The target was a bacterial DUF4258 domain-containing protein.

Target sequence: MPSRMEDFRRKVALGQYELTGHAKDEMEQDGFTIRDVKAAIYSGKVVGTQRHGVGRRKYVVRGGAVDGRVATLICRLTESGGLRIITVFEGR

Starting minibinder sequence: MSLEGLSEEELERIAREKLEEFIREFPFLSNISDDDKEDIVDFIYDFITGKPSEVILMAFFRIIGYLAAKRGEDGRSVVEEVREYFRELFEELR

All structures and changes in binding were computed predictions, not measurements.

The first trial, Y45S in binder helix 2, was predicted to be tolerated, with no real change in binding. Tyr45 had rested against target His52, which the shorter serine only grazed. The ring seemed dispensable in this setting, and the starting design remained the running best.

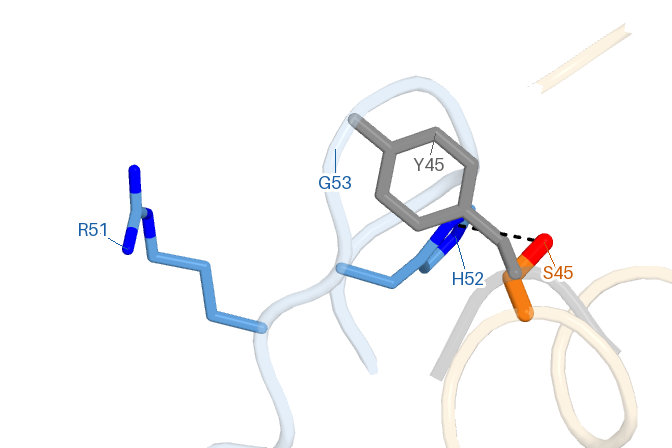
Y45S beside target Arg51, His52 and Gly53, with the old side chain gray, the new one orange and target residues blue. Only one of the repeated predictions is pictured each time, with dashes for its possible hydrogen bonds; the description keeps to bonds found in a majority of the models.

Trial 2 paired D42S in helix 2 with I56V in helix 3, and predicted binding was stronger. Asp42 had formed salt bridges with target Arg56 and Arg76 and hydrogen bonds with His52 and Lys58. Serine gave these up but lay against His52 and Lys58. Binder Ile56 had pressed on target Lys58, whereas valine only brushed Lys58, Val60 and Ile74. Smaller side chains may have eased the fit around Lys58, though the trial did not separate their effects. Both were carried forward.

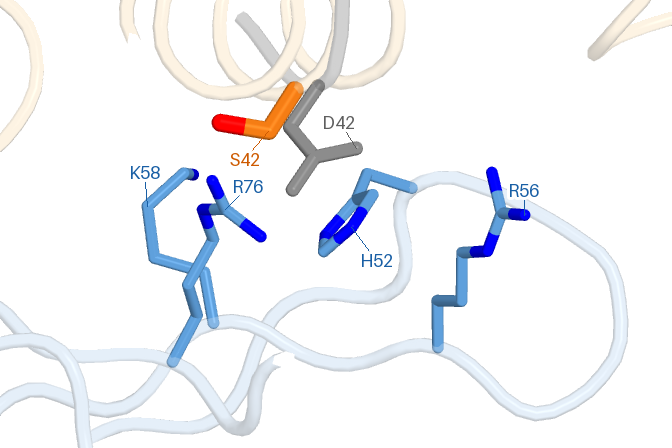
D42S with target His52, Arg56, Lys58 and Arg76.

In trial 3, R62M in helix 3 was predicted to be severely damaging. Arg62 had made a salt bridge with target Glu26 and leaned on Phe89, and the variant could not be placed reliably on the target. Methionine is long and flexible but uncharged, which suggested that the ion pair was an important anchor. Arg62 stayed.

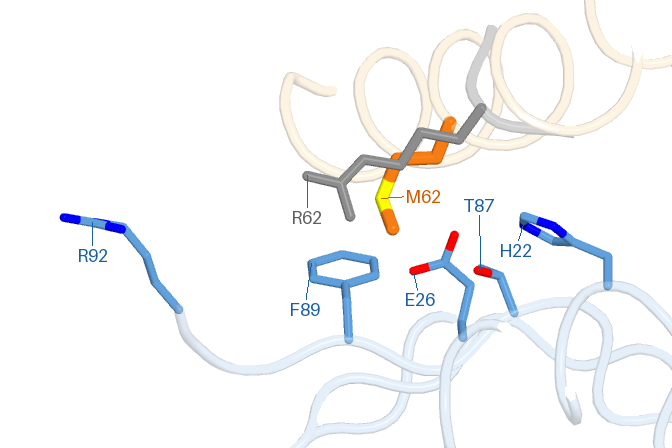
R62M with target His22, Glu26, Thr87, Phe89 and Arg92.

Trial 4, F43W in helix 2, was predicted to improve binding. Phe43 had reached only target Lys58, while tryptophan also met Ile74 and Ile86. The larger ring probably covered this hydrophobic patch on the target's strands more fully, outweighing the contacts that binder Ala59 and Arg62 lost with target Phe89. Trp43 joined the running best.

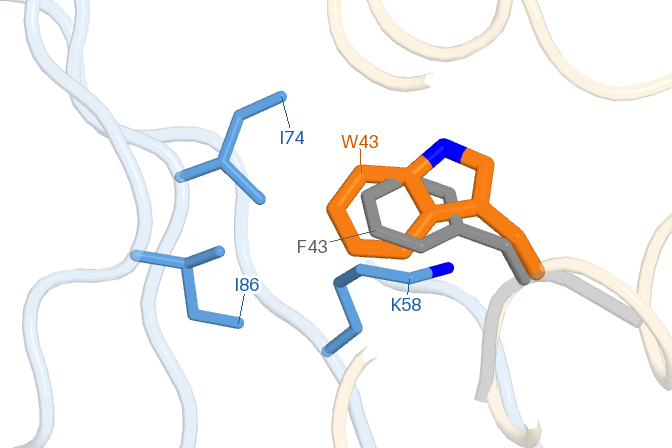
F43W with target Lys58, Ile74 and Ile86.

Trial 5 combined R16E in helix 1 with Y45L, leaving predicted binding about the same. Arg16 had sat near the like charge of target Arg56, and glutamate turned that encounter into a salt bridge. Leu45 also settled against Arg56, abandoning the tyrosine's contacts with target Arg51, His52 and Gly53. Losses elsewhere may have cancelled the benefit: binder Glu12 let go of target Gly53 and Val54, and binder Asp35 lost its salt bridge to Arg76. The pair was not adopted.

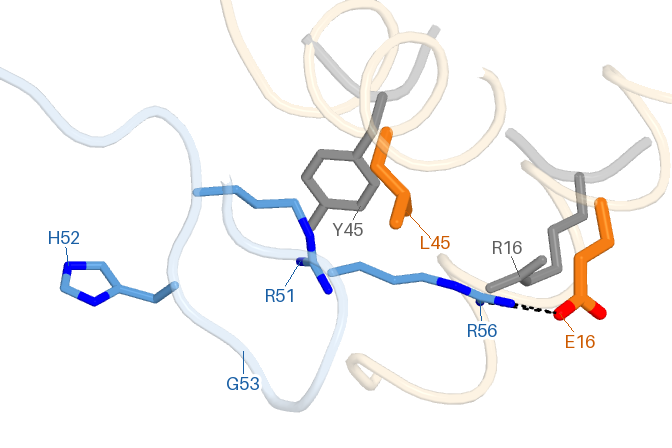
Y45L and R16E with target Arg51, His52, Gly53 and Arg56.

D39Y, P52S and Y66S, in trial 6, were predicted to destabilize the complex greatly, and no dependable binding arrangement emerged. Asp39 in helix 2 had bridged target Arg76 and Arg84, while Tyr66 in helix 3 had covered Gly21, His22 and Asp25 on a target helix. Binder Pro52, in a loop, had no lasting contact. Removal of the charge or the ring was therefore the likelier cause, but neither could be singled out. All three were discarded.

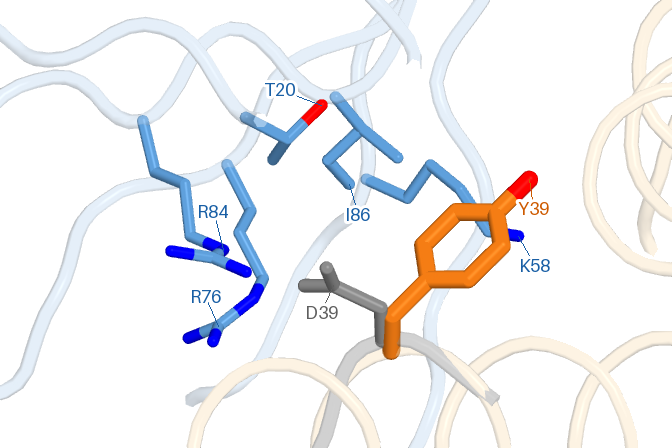
D39Y, superimposed on the earlier design's pose, with target Thr20, Lys58, Arg76, Arg84 and Ile86.

Trial 7 brought together Y45L, V56I and R71K, and was predicted to impair binding. Leu45 again moved to target Arg56, Ile56 contacted target Gln50, Lys58, Val60 and Ile74 more fully than valine had, and position 71 in helix 3 stayed off the interface. Meanwhile, binder Glu8 lost its salt bridge with target Arg51, and Glu12 its hold on Gly53 and Val54. Since Y45L had been tolerated alongside R16E, the extra bulk at binder position 56 was a plausible but unproven cause. The running best stood.

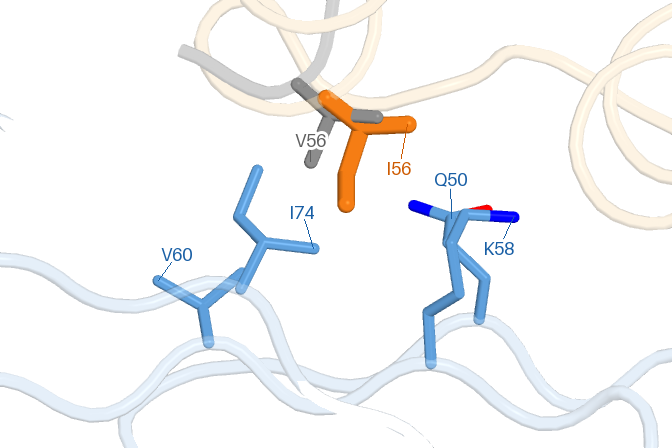
V56I with target Gln50, Lys58, Val60 and Ile74.

With S53T and V56Q in trial 8, predicted binding was essentially unchanged. Neither serine nor threonine at binder loop position 53 engaged the target consistently, and Gln56 only skimmed target Gln50 and Lys58. Light contact from position 56, whether polar or nonpolar, appeared to be sufficient. Neither replacement was kept.

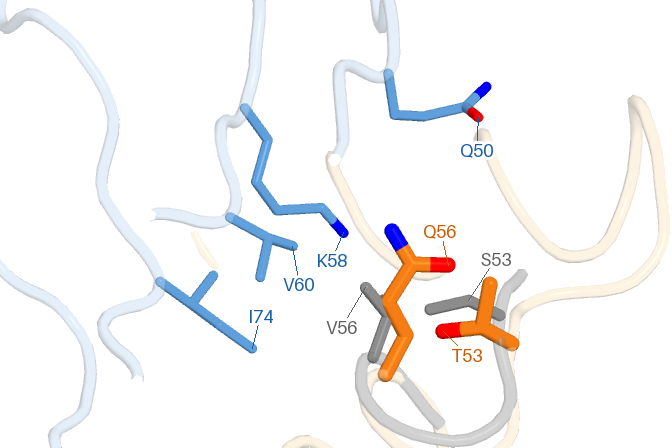
V56Q and S53T with target Gln50, Lys58, Val60 and Ile74.

Trial 9, K51T in the same loop and M58H in helix 3, was predicted to be tolerated without gain. It removed the faint contact of Lys51 with target Gln50 and the packing of Met58 against target Phe89, and neither new residue found a regular partner. Those contacts apparently contributed little, and the running best was unchanged.

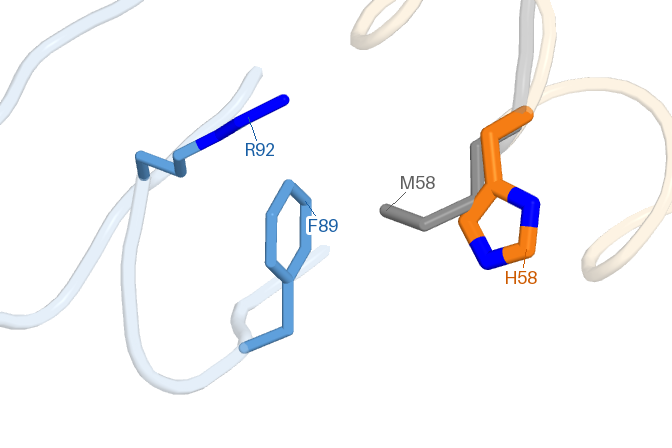
M58H with target Phe89 and Arg92.

Trial 10 introduced D35E, W43E and E80R, and predicted binding was far weaker, with no trustworthy model of the complex. Asp35 in helix 2 had paired with target Arg76 and Arg84, whereas Glu80 in helix 4 had no stable target contact. Exchanging Trp43 for a charged group beside target Ile74 and Ile86 was probably costly, although lengthening Asp35 could also have contributed. The set was dropped.

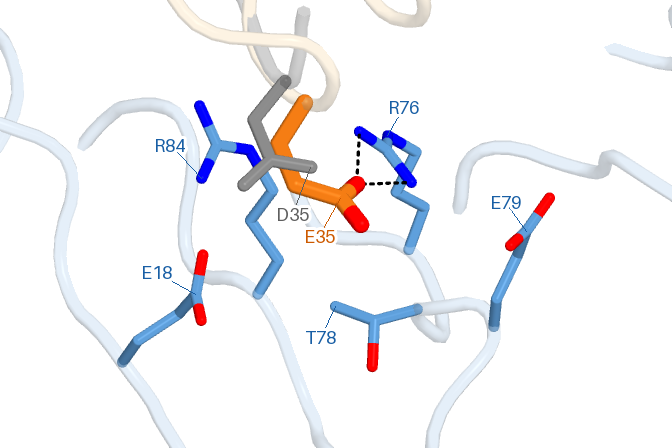
D35E with target Glu18, Arg76, Thr78, Glu79 and Arg84.

In trial 11, R16E, Y45L and M58E were predicted to stabilize the complex. Glu16 and Leu45 engaged target Arg56 as before, and binder Glu8 traded its salt bridge with target Arg51 for hydrogen bonds to His52 and the Gly53 backbone. Only M58E distinguished this variant from trial 5, so it made the difference in this background. Its own contacts did not explain why, since Glu58 left target Phe89 and gained no fixed partner. Longer-range attraction to target Arg92 was one possibility. All three entered the running best.

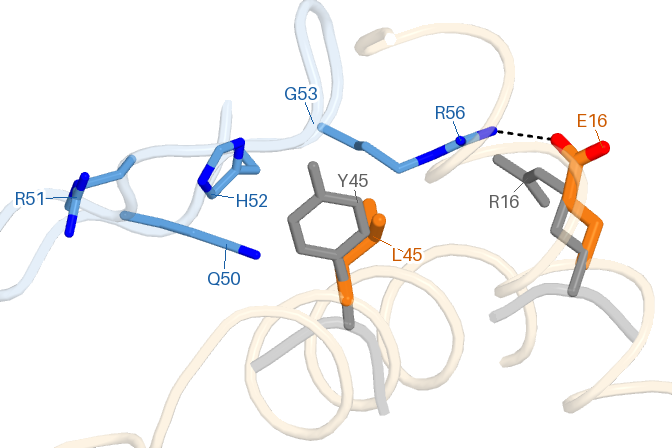
Y45L and R16E with target Gln50, Arg51, His52, Gly53 and Arg56.

Trial 12 made the replacements S2E, D35E and D39E, which were predicted to impair binding sharply. Binder position 2 remained clear of the target. Glu35 lost the aspartate's bonds to target Arg76 and scarcely reached Arg84, while Glu39 kept a salt bridge with Arg76 but lost Arg84 and Ile86. Binder Glu8 also released target His52 and Gly53. Because both acids kept their charge, the arginine pair seemed to need the shorter reach of aspartate at one or both positions. None was retained.

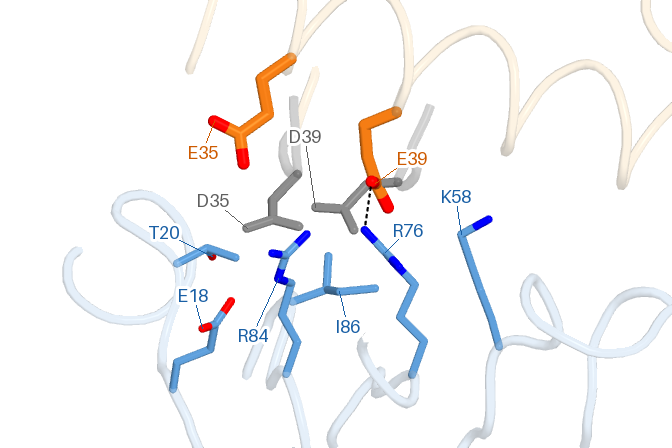
D39E and D35E with target Glu18, Thr20, Lys58, Arg76, Arg84 and Ile86.

Trial 13 restored three starting residues through W43F, L45Y and E58M, and predicted binding was much weaker. Phe43 kept target Lys58 but lost Ile74 and Ile86, Tyr45 shifted from target Arg56 to His52 and Gly53, and Met58 lay against target Phe89 and Arg92. Binder Glu8 and Glu12 also lost hydrogen bonds to the target's His52 loop. The result agreed with trials 4 and 11, and the reversions were rejected.

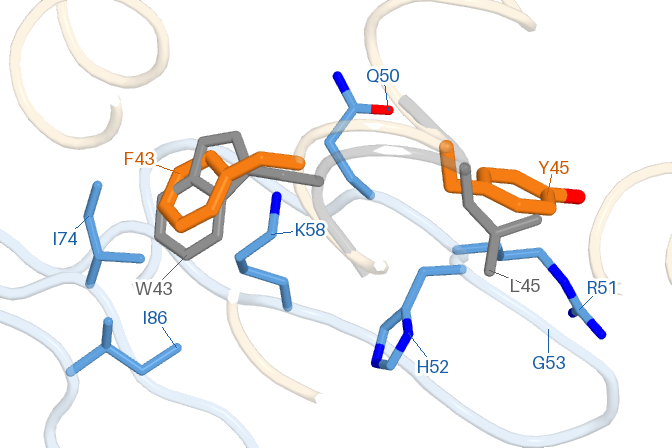
L45Y and W43F with target Gln50 to Gly53, Lys58, Ile74 and Ile86.

W43A, alone in trial 14, was predicted to be highly damaging. A methyl group could hardly span target Lys58, Ile74 and Ile86 as the indole had, and the variant found no convincing position on the target. Together with the phenylalanine comparison, this pointed to a need for a broad hydrophobic surface here. Trp43 was kept.

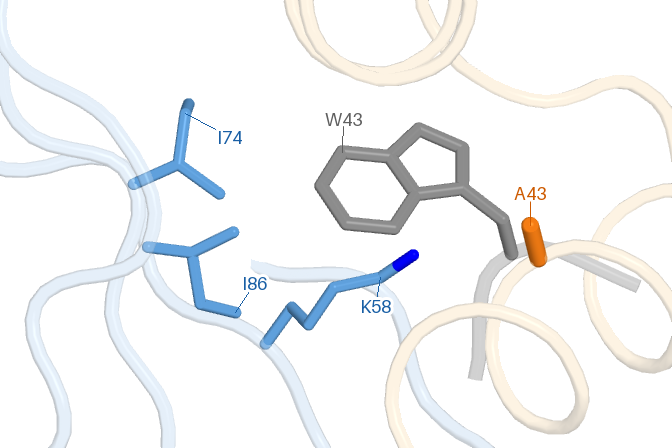
W43A with target Lys58, Ile74 and Ile86.

Trial 15, comprising E38D, D46S and E58W, was predicted to destabilize the complex severely. In helix 2, Glu38 had paired with target Arg56, and Asp46 had paired with target Lys58 while touching Gln50. Shortening one acid and removing the other may have broken both salt bridges, and tryptophan added bulk where Glu58 had made no persistent contact. The modelled complex was too uncertain to distinguish these causes, and the variant was set aside.

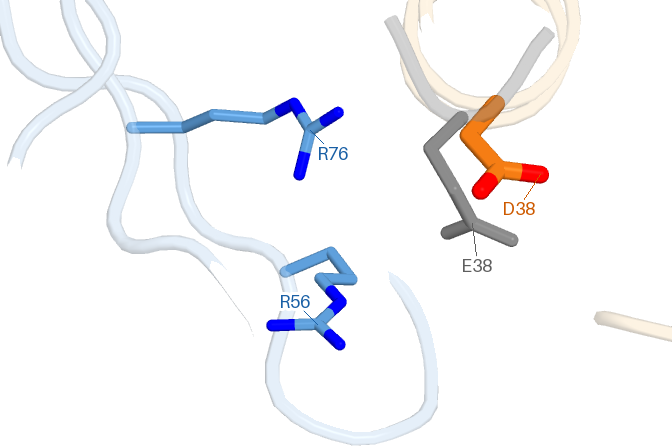
E38D with target Arg56 and Arg76.

Trial 16 tested E58Y alone, and predicted binding was far weaker. Tyrosine gained contacts with target Phe89 and Arg92, and binder Ser53 and Val55 picked up target Gln50 and Val60, respectively. However, binder Glu8 lost its grip on target His52 and Gly53. The ring may have shifted the binder away from that loop, or the missing negative charge may have mattered. Glu58 remained.

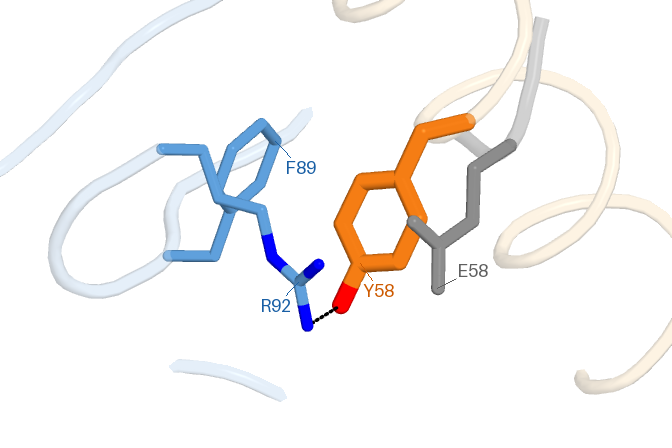
E58Y with target Phe89 and Arg92.

The overall best was the design from trial 11, which carried R16E, D42S, F43W, Y45L, I56V and M58E. Its predicted binding was far stronger than that of the start, and its interface was modelled with confidence.

Final sequence: MSLEGLSEEELERIAEEKLEEFIREFPFLSNISDDDKEDIVSWILDFITGKPSEVVLEAFFRIIGYLAAKRGEDGRSVVEEVREYFRELFEELR

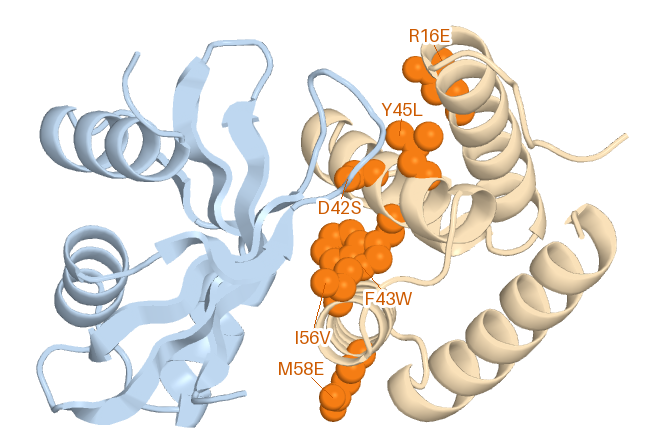
The whole final complex, with the target pale blue, the binder pale orange and side chains that differ from the start as orange spheres.

The predictions favored a binder whose helix 2 set a large aromatic residue, Trp43, against target Lys58, Ile74 and Ile86, with acids meeting the surrounding positive charges. Binder Asp35, Asp36 and Asp39 served the target's Arg76 and Arg84 pair, Asp46 met Lys58, and Glu38 and Glu16 met Arg56, with nonpolar Leu45 alongside. On the flanks, binder Glu8 and Glu12 hydrogen-bonded to the target loop from His52 to Val54, Arg62 supplied a positive charge for target Glu26, and Tyr66 covered the target helix around His22. Small residues at binder positions 42 and 56 were favored as a pair, and glutamate was preferred at 58.

The predictions argued against shrinking Trp43, neutralizing Arg62 or placing tyrosine at 58. With less certainty, because the replacements came in groups, they also disfavored altering the length or charge of the acids at 35, 38, 39 and 46, or removing the Tyr66 ring. Extra packing from binder positions 56 and 58 did not bring stronger predicted binding.